# Editing a nanobody against a bacterial prolyl isomerase

A tyrosine stood out from a loop of the target, a bacterial peptidyl-prolyl cis-trans isomerase, and offered its hydroxyl to the backbone of a nanobody's CDR3. All structures and outcomes described here were computed, not measured in experiments.

Target: MGKAIQFEDLRPGNGPTAERGHTVTIRYTGFLNRGDKFQENITATFRLGSREVIPGLAYGVEGMRVGGLRRVRVGPHLAYGAAGVPGLIPPNAVLIFEVELLETEEP

Starting nanobody: QVQLQESGGGLVQAGGSLRLSCKASGITLGINTTTWYRQAPGKERELVALIASSGKTKTVDSVKGRFTISRDNVQNTVYLEMNNLKPEDTAVYYCNAANLRRGLAYWGQGTQVTVSS

Numbering ran sequentially along each chain, not by an antibody scheme. Each trial edited the nanobody and was judged against the best design so far, the incumbent.

## CDR3 and the flanking CDR2

Trial 1 paired K58→Y in CDR2 with R101→V in CDR3, and the predicted result was a setback. K58 had lain against target T25 and formed a salt bridge with target E103. R101, despite the like charge of target R51, had rested against target R51, E52 and V53, bonding backbone to backbone with E52. The variant could not be placed reliably, so neither edit could be singled out.

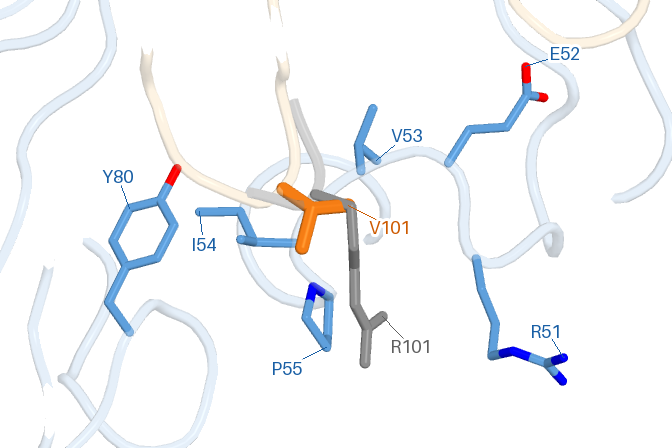
R101→V near target R51, E52 and V53, with the old side chain gray, the new one orange and target residues blue. Dashes in these pictures mark polar contacts in a single prediction; a bond that most other predictions lack is treated as absent in the text.

Following A98→V and R102→E, both in CDR3, trial 2 was predicted to bind better than the incumbent. Alanine had only grazed target I42, whereas valine settled against it, plausibly filling a small hydrophobic gap. Binder position 102 stayed at the fringe of target Y80 and V85, and binder L100 gained contact with target F46. Both edits were carried forward.

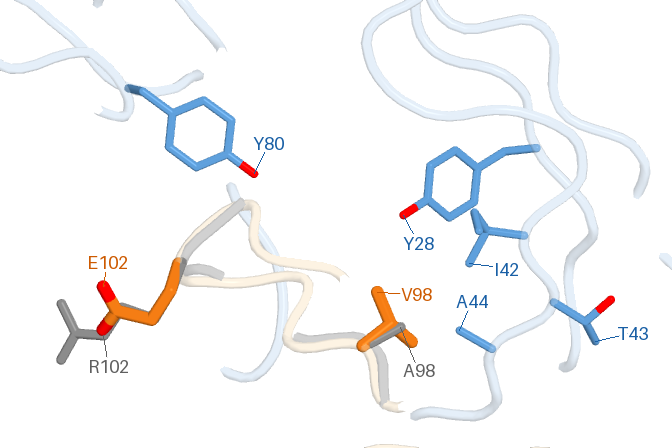
A98→V and R102→E with target Y28, I42, A44 and Y80.

In trial 3, K58→Y and R101→V, when placed in the new incumbent, shifted predicted binding very unfavorably. Again no dependable pose emerged. The changes elsewhere in CDR3 had not offset the loss of the lysine and arginine.

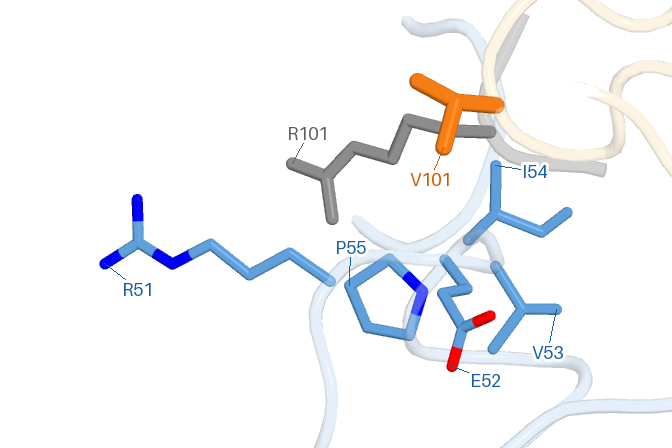
R101→V beside target R51, E52, V53 and I54.

Trial 4 combined K58→Y with L104→Q in CDR3, and the variant's computed binding surpassed the incumbent's. Tyrosine traded the salt bridge for a broad contact with target T25, L102 and E103, a natural role for a ring lying across strands. Leucine had merely brushed target Q39 and V85, while glutamine leaned on V85 and hydrogen-bonded to the target's P86 backbone. Binder R101 lost its packing against target E52. Both edits were kept, which made R101→V the likelier cause of the earlier setbacks.

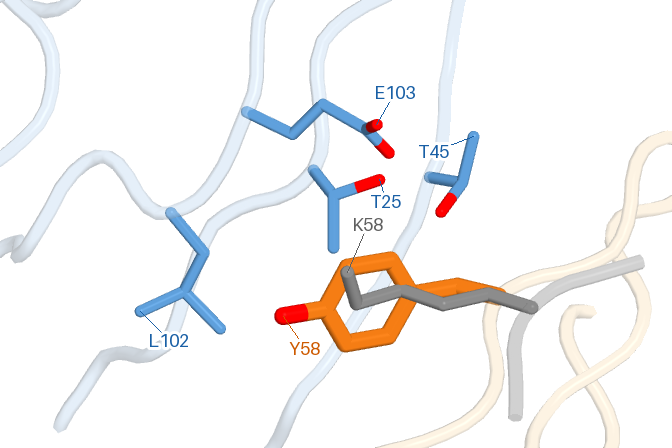
K58→Y with target T25, T45, L102 and E103.

Trial 5 introduced K56→E in CDR2 and G103→F in CDR3, which were expected to weaken the complex greatly. K56 had touched target T23 and T45 and paired with target E105, so glutamate would set acid against acid. Binder G103, its backbone now hydrogen-bonded to target Q39, may have had little room for a ring. With the pose uncertain, both explanations remained inferences.

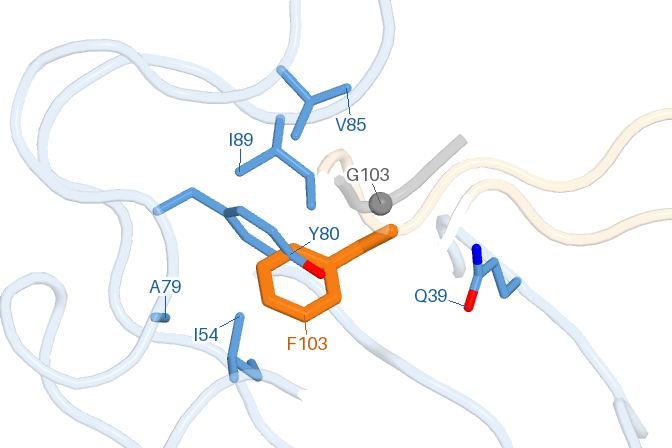
G103→F, laid onto the earlier design's pose, among target Q39, Y80, V85 and I89.

## The margins of CDR1 and CDR2

Versus the incumbent, the trial 6 variant, with N32→R in CDR1 and T57→I in CDR2, was predicted to be much the stronger binder. Neither position touched the target consistently before or after, so their own contacts did not explain the gain. Elsewhere, framework Y37 added a hydrogen bond to target T43, and binder K56 added a salt bridge to target E103, perhaps through an adjustment of the loops. Both edits joined the incumbent.

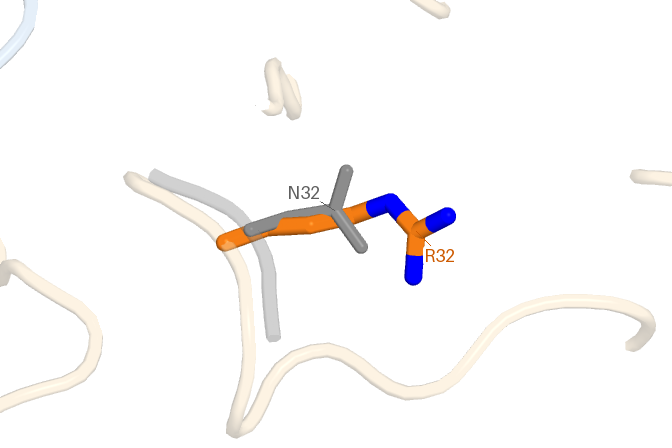
N32→R, with no target residue close enough to be drawn.

## The target's loops and neighboring strands

For R101→V with Q104→E in CDR3, trial 7 predicted a large setback, and no pose could be trusted. R101 had bonded to the target's E52 backbone and touched target V53. Q104 had met target V85 and P86. Glutamate lacks glutamine's amide hydrogens, so it probably could not keep the bond to the P86 backbone.

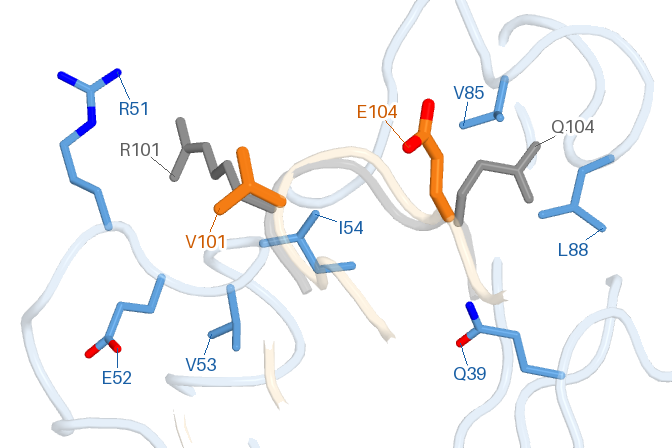
R101→V and Q104→E with target Q39, R51, E52, V53 and V85.

After T33→D in CDR1 and L100→Y in CDR3, trial 8 was expected to bind far worse than the incumbent. T33 had rested on target A44 and bonded to the target's T45 backbone. L100 had nestled among target Y28, A44, F46 and V53, its backbone bonding to target I54 and Y80. The variant had no credible placement, and both a charge against the strand and a ring in the pocket were plausible causes.

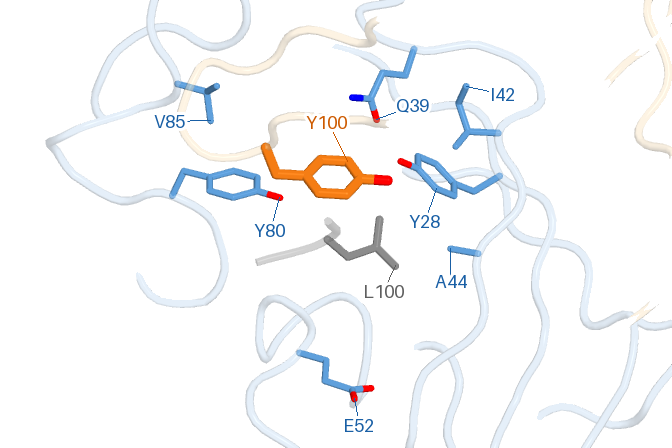
L100→Y, laid onto the earlier design's pose, near target Y28, I42, A44 and Y80.

In trial 9, K56→R with A105→D in CDR3 moved predicted binding sharply downward. Arginine kept the contact with target T45 and the salt bridge to target E105, but lost the bridge to target E103. Binder position 105 went from skimming target Q39 to skimming target I42. The binder also lost Y37's added bond to target T43, L100's bond to target I54 and Q104's contact with target V85. Conserving the lysine's charge had not been enough in this pairing.

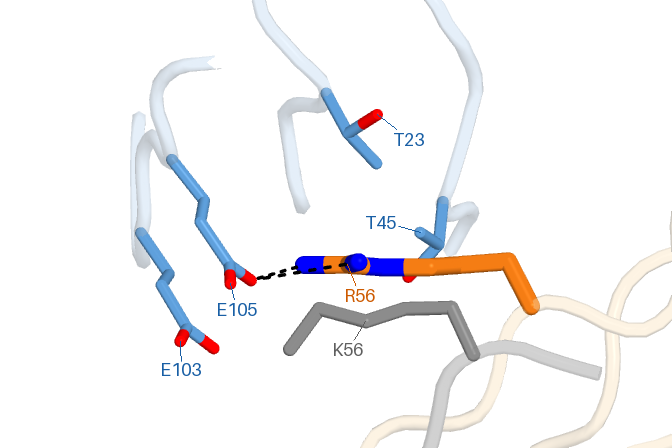
K56→R with target T23, T45, E103 and E105.

Modelled binding by the trial 10 variant, R101→L with G103→L, trailed far behind the incumbent's. L101 kept the contacts with target E52 and V53 and added a backbone bond to target Y80. Binder L103 still bonded to target Q39 and now reached target Y28, F38, Y80 and F97. Yet binder Q104 lost hold of target V85 and P86, suggesting that the new packing came at the expense of the loop's fit.

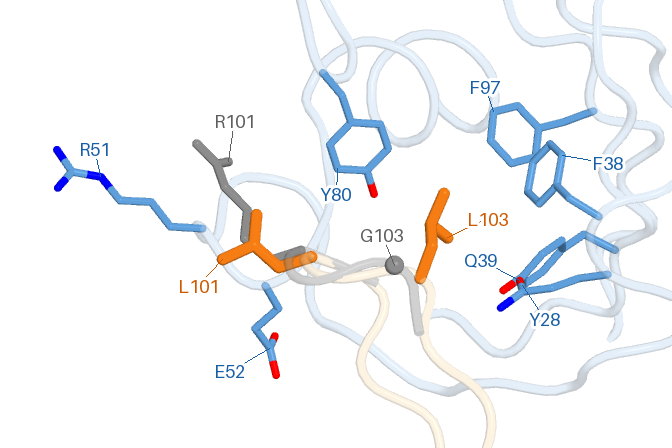
R101→L and G103→L with target Y28, F38, R51, E52, Y80 and F97.

Trial 11 brought S53→V in CDR2 together with L100→Y, and was expected to leave the complex much weaker. Binder position 53 stayed marginal to target E52. Tyrosine kept target A44, V53 and Y80 and bonded to the target's T43 backbone, but lost target Y28, F46 and I54. The pose shifted, detaching binder T33 from target A44 and T45 and breaking binder Y37's bond to the T43 backbone. The ring seemed a poor match for leucine's pocket.

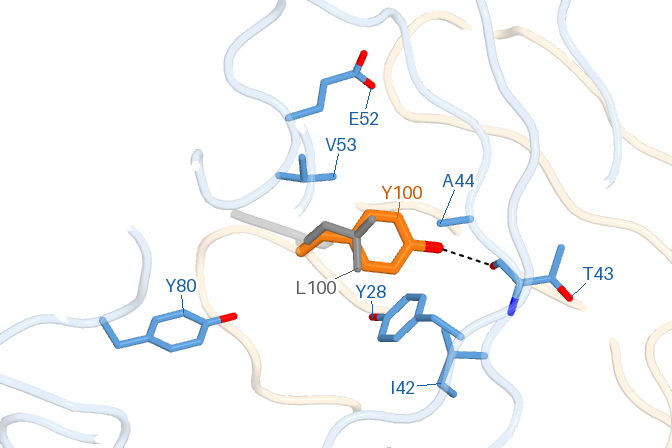
L100→Y with target Y28, T43, A44, V53 and Y80.

Against the incumbent, the trial 12 variant, L50→F in CDR2 with L100→T, was probably the far weaker binder. L50 had covered target T43 and A44, where phenylalanine might crowd the strand. Threonine, shorter and more polar than leucine, would likely underfill the pocket around target Y28 and F46. No reliable pose was available to check either idea.

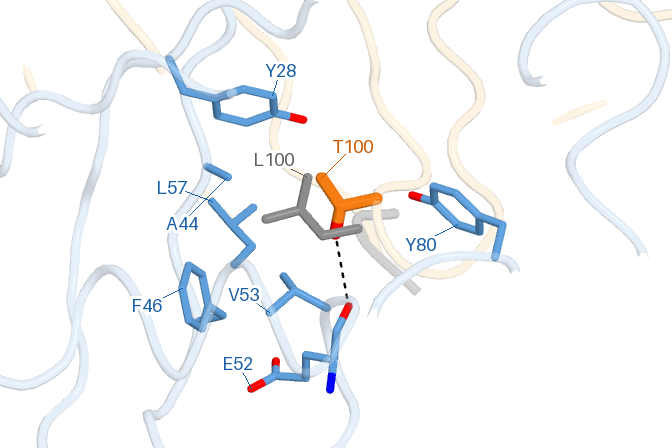
L100→T with target Y28, A44, F46, V53 and L57.

The forecast for R101→Y with G103→L, in trial 13, was a severe setback. Y101 made backbone bonds to target E52 and Y80 but lost target V53. Binder L103 kept its bond to target Q39 and spread across target F38, Q39, Y80, L88 and I89. Binder Q104 again let go of target V85 and P86, and Y37 lost its added bond to target T43. Extra hydrophobic contact had again accompanied losses nearby.

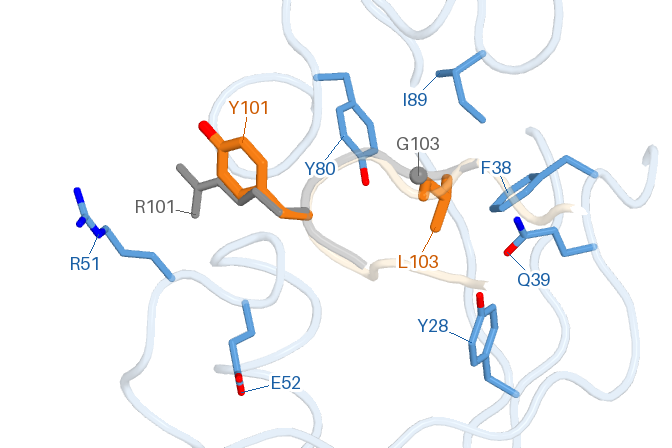
G103→L and R101→Y with target F38, Q39, R51, E52, Y80 and I89.

Following T33→R and R101→F, trial 14 was predicted to bind far worse, with its position on the target unresolved. Arginine was probably too long for threonine's close approach to target A44 and T45. Phenylalanine removed the like charge beside target R51, but as with the other uncharged replacements, no benefit showed.

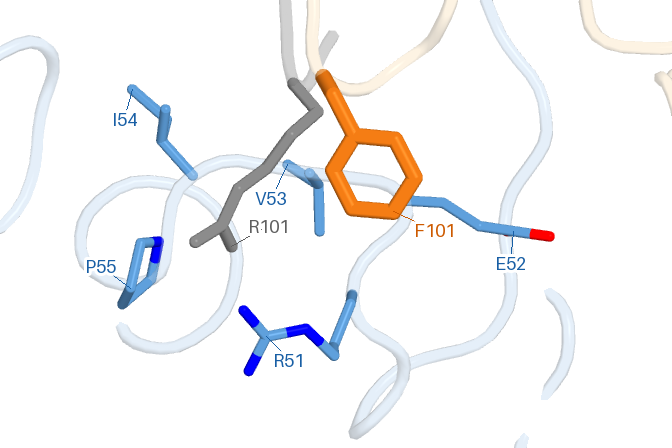
R101→F, laid onto the earlier design's pose, beside target R51, E52 and V53.

In trial 15, K56→H and L100→W shifted computed binding steeply for the worse and left the pose in doubt. Histidine, shorter and mostly neutral, was unlikely to replace lysine's salt bridges with target E103 and E105. Tryptophan presumably exceeded the space that leucine had occupied.

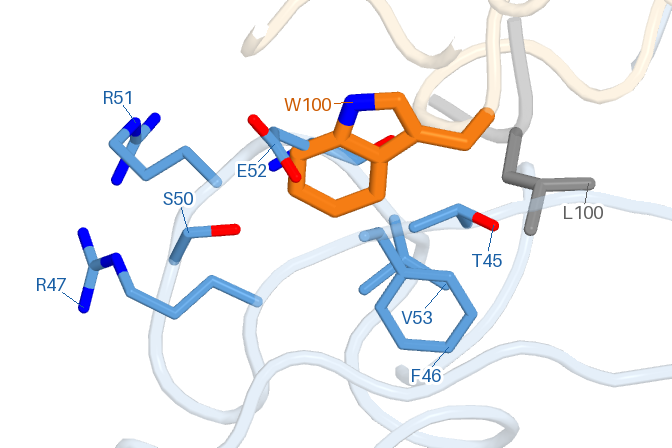
L100→W, laid onto the earlier design's pose, near target T45, F46, E52 and V53.

## The target's I42 and the interface rim

Predicted binding by the trial 16 variant, N96→F with G103→H in CDR3, fell far short of the incumbent's. N96 had only grazed target I42, and the glycine had bonded through its backbone to target Q39. The variant found no convincing pose. As in every earlier replacement of this glycine, added bulk may have disturbed the loop.

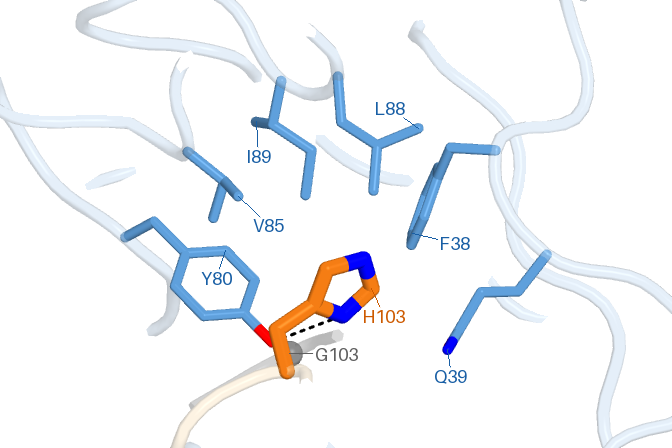
G103→H among target F38, Q39, Y80, V85 and L88.

Y58→S and V98→I, in trial 17, were expected to weaken the complex substantially. Serine could hardly cover target T25, L102 and E103 as tyrosine had, and isoleucine may have overfilled the space by target I42. An unreliable pose left the share of each unknown.

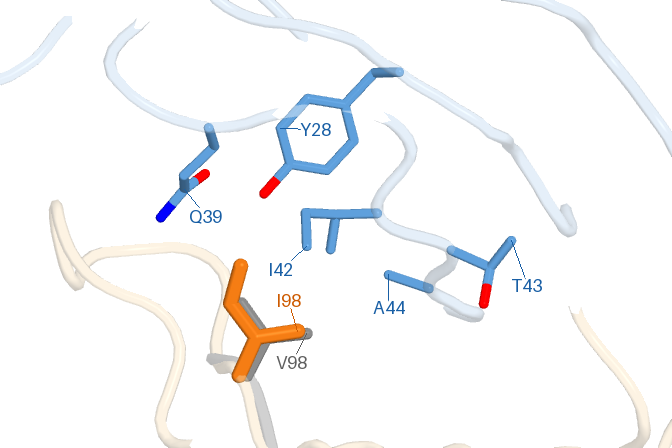
V98→I, laid onto the earlier design's pose, near target Y28, I42, T43 and A44.

Compared with the incumbent, the trial 18 variant, S53→A with E102→V, was probably a much weaker binder. The edited positions remained peripheral, the first to target E52 and the second to target Y80 and V85, so their contacts explained little. Binder L100 gained target L57, but T33 lost its bond to target T45, K56 its bridge to target E103, and Q104 its contact with target V85.

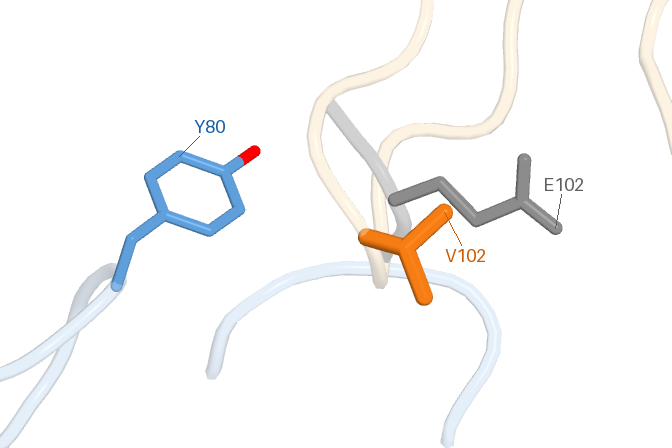
E102→V beside target Y80.

## The whole interface

The best design came from trial 6 and carried N32→R, T57→I, K58→Y, A98→V, R102→E and L104→Q. It was predicted to bind far better than the starting nanobody, with a confidently modelled interface.

Final nanobody: QVQLQESGGGLVQAGGSLRLSCKASGITLGIRTTTWYRQAPGKERELVALIASSGKIYTVDSVKGRFTISRDNVQNTVYLEMNNLKPEDTAVYYCNAVNLREGQAYWGQGTQVTVSS

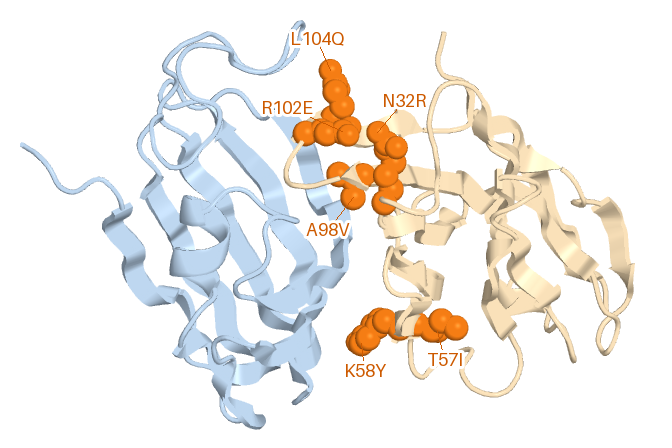
The final complex, with the target pale blue, the binder pale orange and side chains that differ from the start as orange spheres.

The predictions favored the following features, though paired edits left individual contributions uncertain. In CDR3, leucine at binder position 100 suited the pocket of target Y28, A44, F46 and V53, and a modest hydrophobe, V98, suited target I42. The loop did best with R101 along target E52 and V53, glycine at 103 beside target Q39, and a neutral amide at 104 reaching target V85 and P86.

Along the strands, the models favored a small hydroxyl side chain at binder position 33, leucine at 50, lysine at 56 for target E103 and E105, and an aromatic ring at 58 over target T25 and L102. Framework Y37, R45 and W107 supported these by engaging target T43, E40 and I42, respectively. Binder R32, I57 and E102 were worth retaining despite little direct contact.

The predictions argued against rings or a small polar residue at binder position 100, uncharged replacements at 101, bulk at 103, charge at 33, and acids at 56 or 104. New contacts tended to disappoint when established ones were lost alongside them.